Target, an Rrf2 family transcriptional regulator from Verrucomicrobiota: MVKVSQKLEYACRAVVCLAKHYDGSTLVNLEDIAQQEDISASFLVQILNDLKRYGLVDSRRGKAGGYLLPRPPAKISLREVVQAIEPGLLTTPENCSGASGPAVNEIWRGLSKFVDERLGGLTLESMASETGEPMYFI

Starting design, a 67-residue minibinder: SRRRSRASRRIIRRERRRLEDLDDNADAEEILDYIRRMDGATRRALLEYYREHDGDDPLYYYLLAVQ

Predicted complex (target, then binder):
Amino acid sequence: MVKVSQKLEYACRAVVCLAKHYDGSTLVNLEDIAQQEDISASFLVQILNDLKRYGLVDSRRGKAGGYLLPRPPAKISLREVVQAIEPGLLTTPENCSGASGPAVNEIWRGLSKFVDERLGGLTLESMASETGEPMYFI
Amino acid sequence: SRRRSRASRRIIRRERRRLEDLDDNADAEEILDYIRRMDGATRRALLEYYREHDGDDPLYYYLLAVQ
Repeated sequence: MVKVSQKLEYACRAVVCLAKHYDGSTLVNLEDIAQQEDISASFLVQILNDLKRYGLVDSRRGKAGGYLLPRPPAKISLREVVQAIEPGLLTTPENCSGASGPAVNEIWRGLSKFVDERLGGLTLESMASETGEPMYFI
Repeated sequence: SRRRSRASRRIIRRERRRLEDLDDNADAEEILDYIRRMDGATRRALLEYYREHDGDDPLYYYLLAVQ
């Protein structure tokens, strides 16, 4: 099972928050993100800076400043967020000694590849969608 | 509003520009390390500046994190 750090979990909340507000130009200020997503503002500023270094967030300073996604949410994947914040999440053990080590390692590589492909298929747009059960479903 | 000497305002303006440059070019830990090495009086004056003029600025929260 993949273990998600608190930093990665908060980063995901932050970018999904930005995706929900995305219109291509409107900024969301730091305190609003922090309040909506229940993240301390001092920790959030550090997370958002790291995302900015990886090109997943843009920012502007000053009274009217804030954050926005640099691209449409449909064009940003969860894989990109994981790679920016916790790239080791998808690594497999390098030590695979013993007669059975290579075979066991291959199983883990297969699972890791599956998770990687799944993350690449999850966009911030899809994560921001709050689709409940369709009302026609009775 | 609170008055400041001309020399104090110059120091605050210079450090603000430095922090803005770091925010554009450095990671979070580099920004925090710079603030930690800053003279305590200057750091407090910057914190007061952002509180009075721009409490929404991300640099304010870096300064708070070092307190």

The site on the target had two halves. One was a helical face carrying Val45, Gln46, Asn49, Lys52 and Arg53, with Leu30 and Ala41 alongside. The other was a pair of strands joined by a glycine-rich loop, Arg61 to Gly65. The binder met them with helices 1, 2 and 4 and the loop before helix 4. All structures and outcomes here were computed by a model, and none was measured.

Each variant was made from, and compared with, the best design so far, called the parent sequence. Substituted residues always belong to the binder.

## Variant 1: Asp24Trp and Leu59Gly

Asp24, in helix 1, formed a salt bridge with target Arg61 and a backbone hydrogen bond to target Arg53, while Leu59, in helix 4, only grazed Arg61. The pair of substitutions was predicted to be severely damaging, and the binder could no longer be placed reliably. Lost charge pairing or a helix loosened by glycine could each have been responsible.

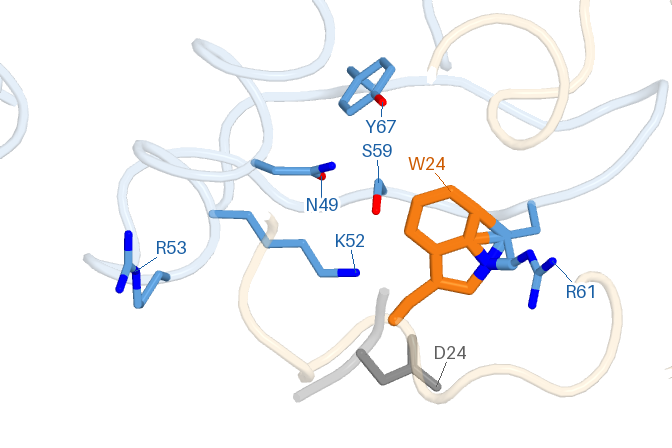
Asp24Trp near target Lys52, Arg53 and Arg61, with the old side chain gray, the new one orange and target residues blue. Each close-up shows one of several predicted models, with close polar atoms joined by dashes; the text follows the consensus of the predictions, so the two can differ.

## Variant 2: Asp24Leu and Tyr61Phe

Asp24 was changed together with Tyr61 of helix 4, which lay against target Leu30, Glu31, Ala41 and Val45 and hydrogen-bonded to Glu31. This variant came out behind in the prediction, with no dependable binding mode. Both substitutions removed polar groups, and their effects could not be separated here.

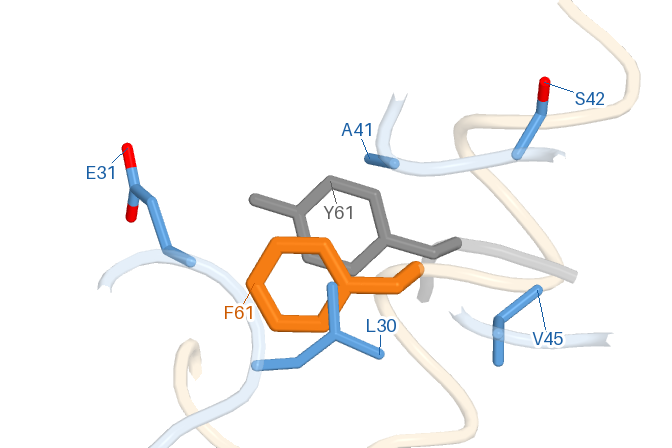
Tyr61Phe among target Leu30, Glu31, Ala41 and Val45.

## Variant 3: Tyr62Asn

Tyr62, the next residue of helix 4, rested on target Val45 and Gln46. Asparagine there was predicted to be damaging and left the binder's placement uncertain. A short amide was probably a poor cover for the nonpolar valine.

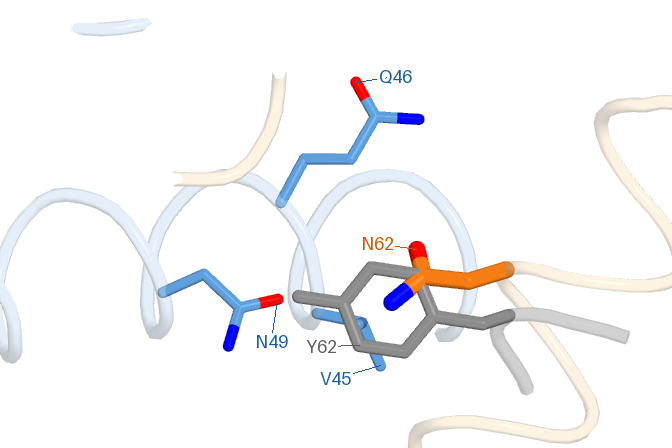
Tyr62Asn beside target Val45, Gln46 and Asn49.

## Variant 4: Tyr62Phe

This substitution kept the ring over target Val45 and Gln46 and removed only its hydroxyl. It came out far ahead in the prediction and became the parent sequence. Phe62 sat against target Val45 and Asn49, while binder Asp56 settled against target Asn29 and Gly65, away from the like charge of target Glu31. The patch seemed to suit a ring with no polar tip to accommodate, though the shifts nearby may have contributed.

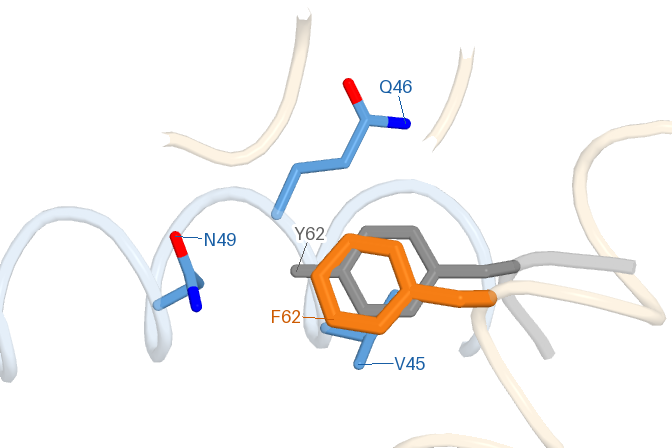
Tyr62Phe with target Val45, Gln46 and Asn49.

## Variant 5: Asp23Trp and Tyr61Phe

Asp23, in helix 1, made salt bridges to both Lys52 and Arg61 of the target, and Tyr61 covered target Leu30, Ala41 and Val45. The prediction put this variant behind. Trp23 spread across target Lys52, Ser59, Arg60 and Arg61, and Phe61 kept the tyrosine's partners, but binder Asp24 also lost its salt bridge. The added surface apparently did not repay the missing charge pairs.

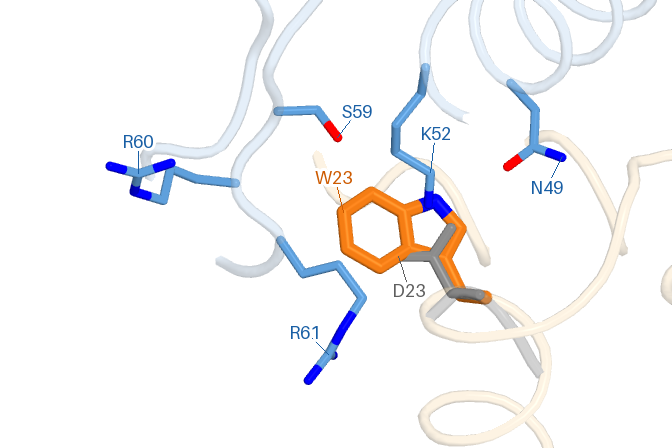
Asp23Trp against target Lys52, Ser59, Arg60 and Arg61.

## Variant 6: Phe62Leu

Leucine replaced the ring lying on target Val45 and Asn49. It was predicted to be highly damaging, and no trustworthy complex emerged. Hydrophobicity alone therefore seemed insufficient, perhaps because a branched side chain lacks the reach and flat face of a ring.

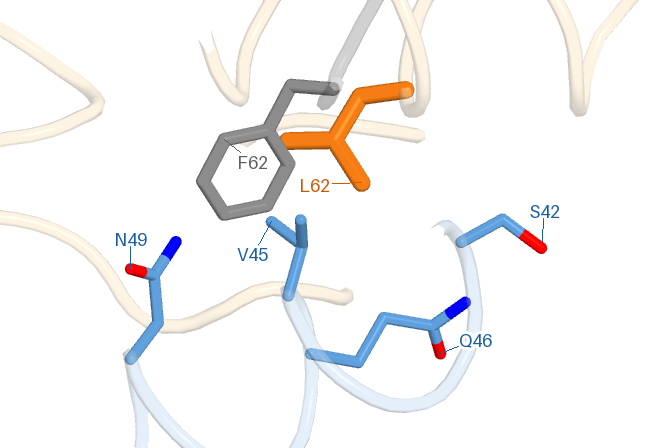
Phe62Leu near target Ser42, Val45 and Asn49.

## Variant 7: Glu20Asp

Glu20, in helix 1, lay along target Arg61. Shortening it by one methylene was predicted to be tolerated, with no real change, and the parent sequence stood. Asp20 kept the contact and added a salt bridge to Arg61. With two binder acids already paired to that arginine, a third may have had little to add.

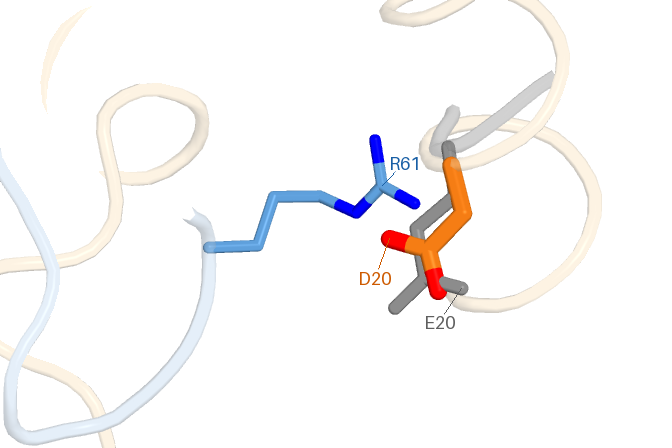
Glu20Asp next to target Arg61.

## Variant 8: Asp57Val and Pro58Asn

Asp57, in the binder's loop, touched target Arg61 and hydrogen-bonded to the backbone of target Gly62. Pro58 began helix 4, against target Tyr67. Together the substitutions came out behind in the prediction. Val57 met target Glu31 instead, Asn58 touched target Val45 and bonded to Tyr67, and binder Asp54 lost its hold on the target loop. Disrupted pairing of the two loops was a plausible cause.

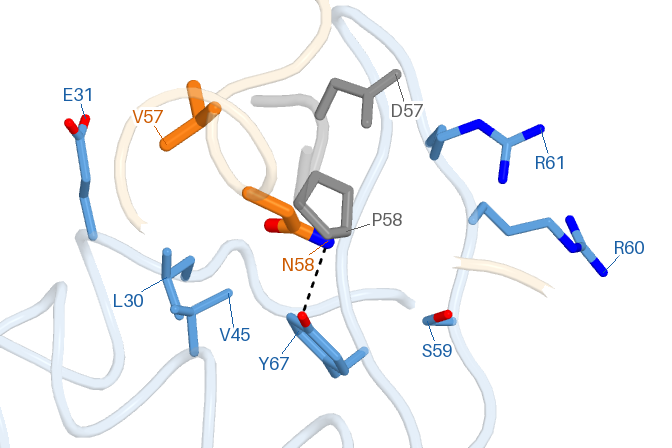
Asp57Val and Pro58Asn with target Glu31, Val45, Arg61 and Tyr67.

## Variant 9: Asp57Ser and Tyr61Arg

These substitutions replaced the aspartate bonded to target Gly62 and the ring over target Leu30, Ala41 and Val45. The variant fell far behind in the prediction and had no reliable orientation. A charge on that nonpolar patch would be costly, and serine might not reproduce the aspartate's bonds, but neither change was isolated.

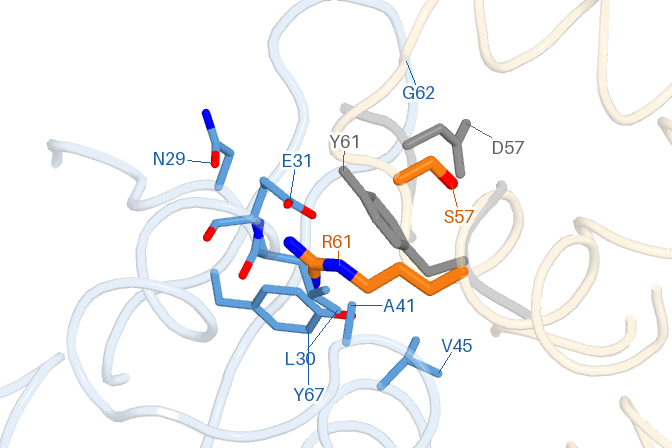
Asp57Ser and Tyr61Arg laid onto the parent's pose, near target Leu30, Ala41, Val45 and Gly62.

## Variant 10: Asp54Glu and Asp56Asn

In the binder's loop, Asp54 touched target Gly62 and Lys63 and bonded to the Lys63 backbone, while Asp56 lay against target Asn29, Ala64 and Gly65. The pair was predicted to be advantageous, and both joined Phe62 in the parent sequence. Glu54 kept the bond to Lys63, and Asn56 added another to the same backbone. An amide can donate a hydrogen bond where a carboxylate cannot, which may have helped, although the gain belonged to the pair.

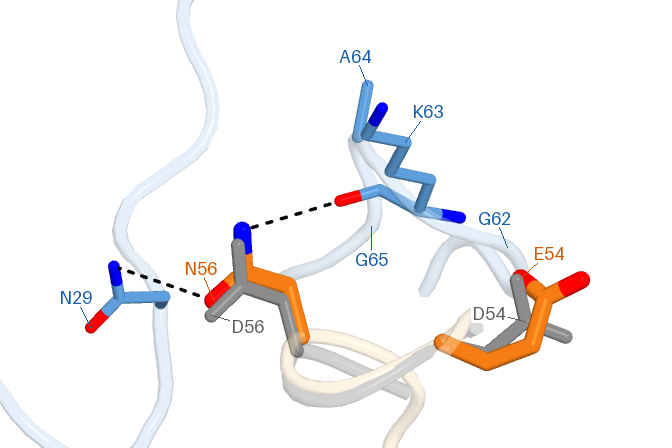
Asp54Glu and Asp56Asn along target Asn29, Gly62, Lys63 and Gly65.

## Variant 11: Asp57Glu

Asp57 held the backbone of target Gly62 through both its side chain and its main chain. One extra methylene was predicted to be severely damaging. Glu57 kept the side-chain bond but lost the main-chain one, and binder Glu54 came away from Gly62. Since the charge was unchanged, length probably mattered, with aspartate letting the two backbones approach closely.

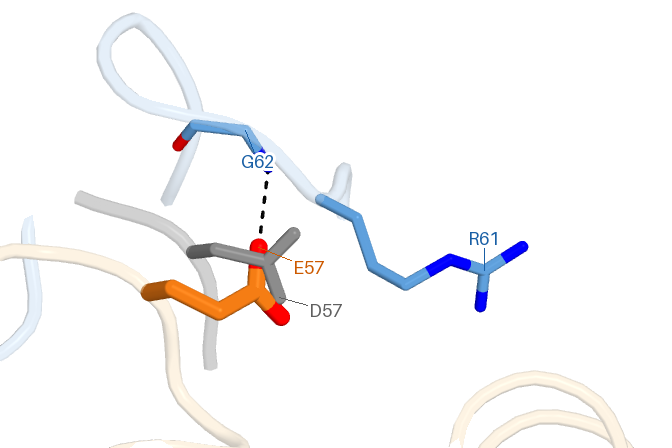
Asp57Glu beside target Arg61 and Gly62.

## Variant 12: Tyr61Phe

Tyr61, on target Leu30, Ala41 and Val45, now lost its hydroxyl with no accompanying change. The variant came out about level in the prediction and was not carried forward. Phe61 touched target Leu30, Glu31 and Val45, suggesting that the ring did most of the work at this position.

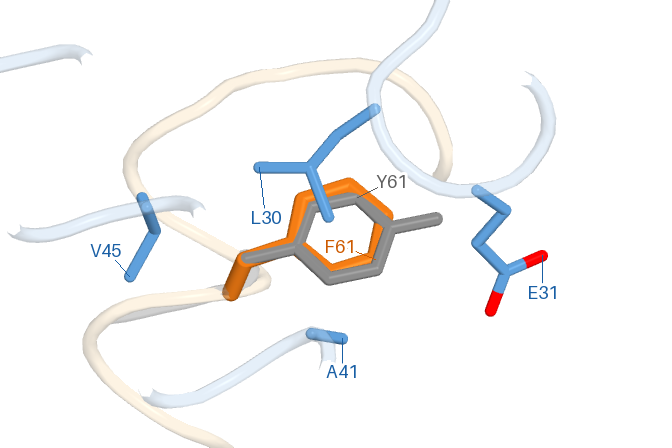
Tyr61Phe with target Leu30, Glu31, Ala41 and Val45.

## Variant 13: Asp24Phe and Asn56Asp

Asp24 linked target Arg53 and Arg61, and Asn56 bonded to the backbone of target Lys63. Changing both put the variant far behind in the prediction. Phe24 scarcely reached Arg61, and Asp56 stayed against the target loop without that hydrogen bond. Either loss could have counted, though every hydrophobic replacement of Asp24 had come with a setback.

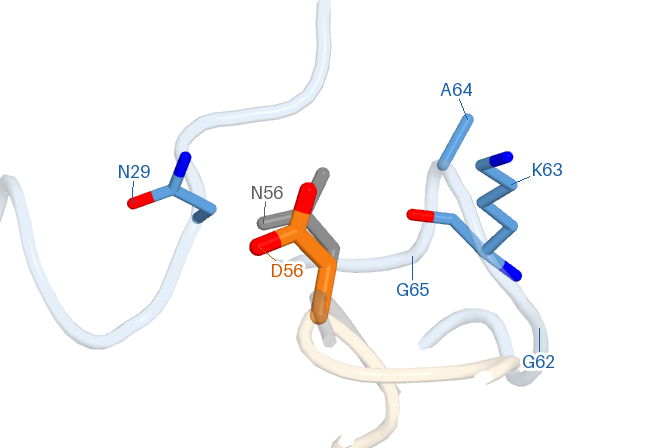
Asn56Asp near target Asn29, Lys63, Ala64 and Gly65.

## Variant 14: Phe62Asn

Asparagine returned to position 62, this time replacing the phenylalanine on target Val45 and Asn49. The predicted damage was large. Asn62 hydrogen-bonded to Asn49 but left Val45, and binder Asp23 and Asp24 each lost a backbone hydrogen bond. A polar contact seemed unable to stand in for the ring's packing.

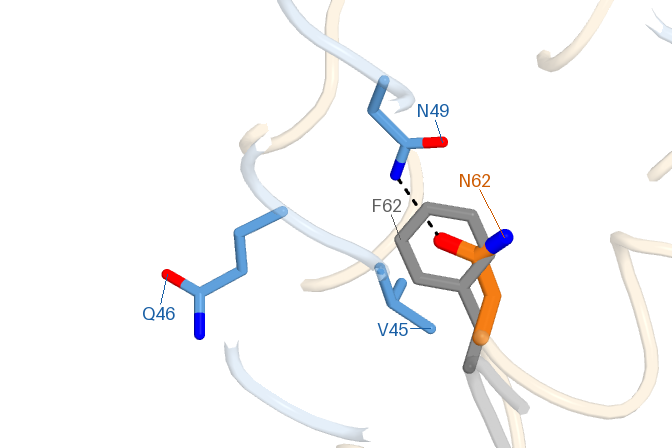
Phe62Asn facing target Val45, Gln46 and Asn49.

## Variant 15: Glu20Trp and Asp23Tyr

Aromatics replaced two helix 1 acids, Glu20 beside target Arg61 and Asp23 between target Lys52 and Arg61. The combination was predicted to be damaging. Both rings leaned on Arg61, and Tyr23 also touched Lys52 and bonded to target Ser59, but the salt bridges from position 23 were gone. This basic patch again appeared to prefer charge to bulk.

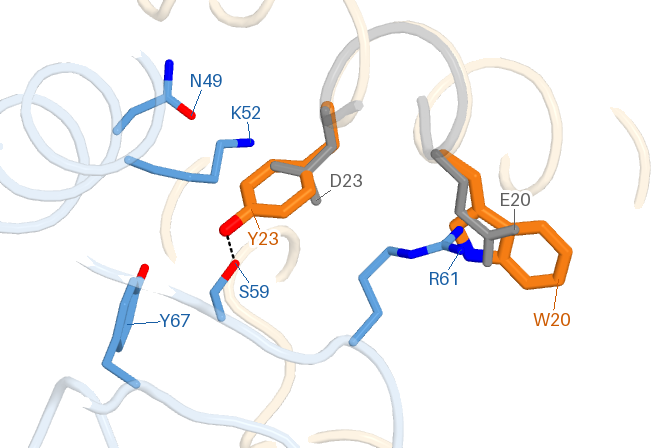
Glu20Trp and Asp23Tyr around target Lys52, Ser59 and Arg61.

## Variant 16: Tyr61Phe and Phe62Tyr

The two helix 4 rings, which shared target Val45, exchanged identities. The swap came out behind in the prediction. Both stayed on Val45, and Tyr62 gained a hydrogen bond to target Asn49. Because Tyr61Phe alone had been neutral, the hydroxyl at 62 was the likely cause; its new bond may not have repaid the cost of shedding water.

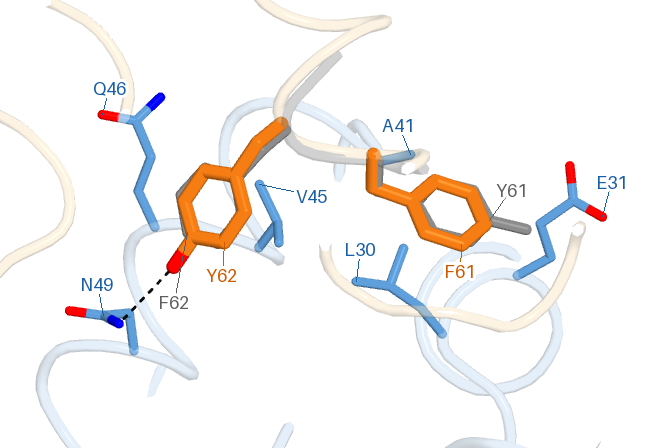
Tyr61Phe and Phe62Tyr over target Leu30, Glu31, Val45 and Asn49.

## Variant 17: Leu32Asn

Leu32, in helix 2, rested against target Gln46. Asparagine was predicted to be damaging, even though it hydrogen-bonded to that glutamine. Nonpolar contact was probably worth more here than a bond for which water could compete.

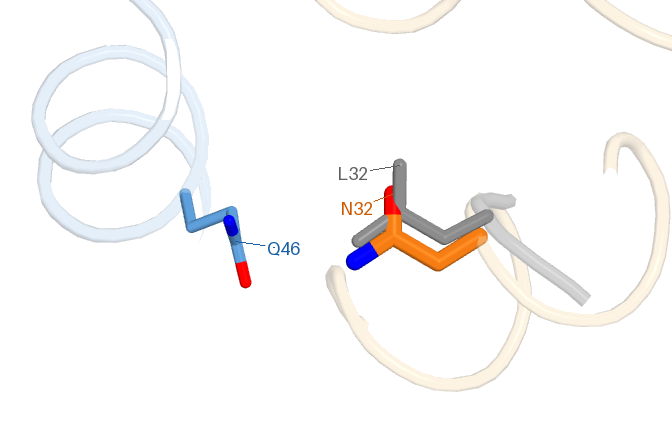
Leu32Asn beside target Gln46.

## Variant 18: Pro58Lys and Tyr61Phe

Pro58 sat on target Tyr67, and Tyr61 on target Leu30, Ala41 and Val45. This variant finished far behind in the prediction. The binder docked differently, with Lys58 on target Asn49 and Phe61 against target Ser59, Arg60, Gly66 and Tyr67. As Tyr61Phe alone had been tolerated, the likelier cause was replacing proline, whose rigid ring suits both a helix start and an aromatic partner.

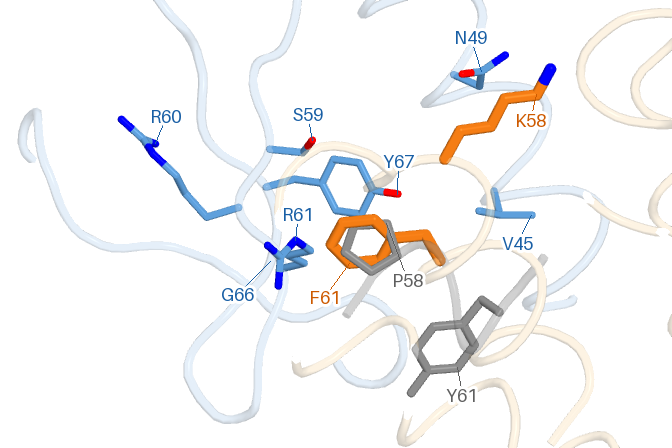
Pro58Lys and Tyr61Phe with target Asn49, Ser59, Arg60 and Tyr67.

## Variant 19: Asp23Thr

The aspartate bridging target Lys52 and Arg61 was replaced on its own. Threonine was predicted to be strongly damaging. It only brushed target Asn49 and Lys52, and binder Asp24 and Ala28 lost backbone hydrogen bonds to the target helix. It offered neither the charge of aspartate nor the surface of the aromatics tried here, which may explain the larger setback.

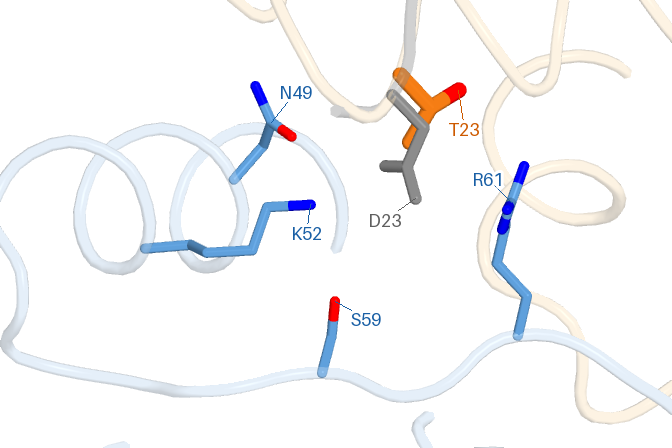
Asp23Thr near target Asn49, Lys52 and Arg61.

## The resulting design

The best design was variant 10, which carried Asp54Glu, Asp56Asn and Tyr62Phe. It came out far ahead of the start in the prediction, with a confidently modelled interface.

Final sequence: SRRRSRASRRIIRRERRRLEDLDDNADAEEILDYIRRMDGATRRALLEYYREHEGNDPLYYFLLAVQ

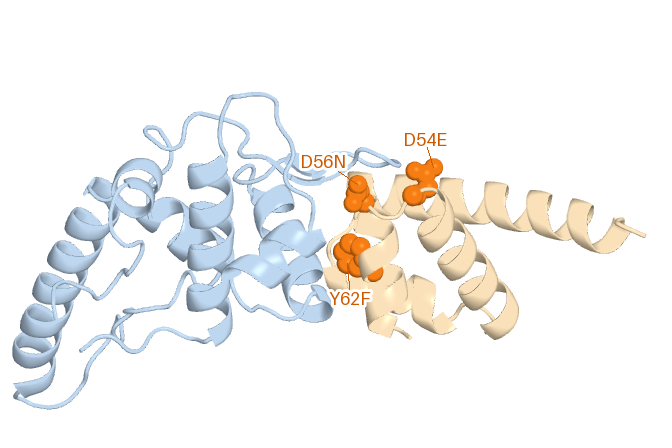
The whole final complex, with the target pale blue, the binder pale orange and the side chains that differ from the start as orange spheres.

## What this target wanted from a binder

On helix 4, the predictions favored two aromatic rings around target Val45. Binder position 62 did best with phenylalanine, ahead of tyrosine, leucine or asparagine, while position 61 accepted either tyrosine or phenylalanine. Leucine was preferred at 32, against target Gln46, and proline probably at 58, against target Tyr67.

On helix 1, they favored aspartate at 23, paired with target Lys52 and Arg61. Aspartate also looked best at 24, although it was never changed alone, and either acid served at 20. Along the target's glycine-rich loop, they favored hydrogen bonds to backbone, made by a short aspartate at binder position 57 and by the combination of Glu54 and Asn56.

The changes to avoid, by these predictions, were trading the helix 1 salt bridges for uncharged side chains, lengthening residue 57, and putting polar groups at 32 or 62, where even a new hydrogen bond left the design behind.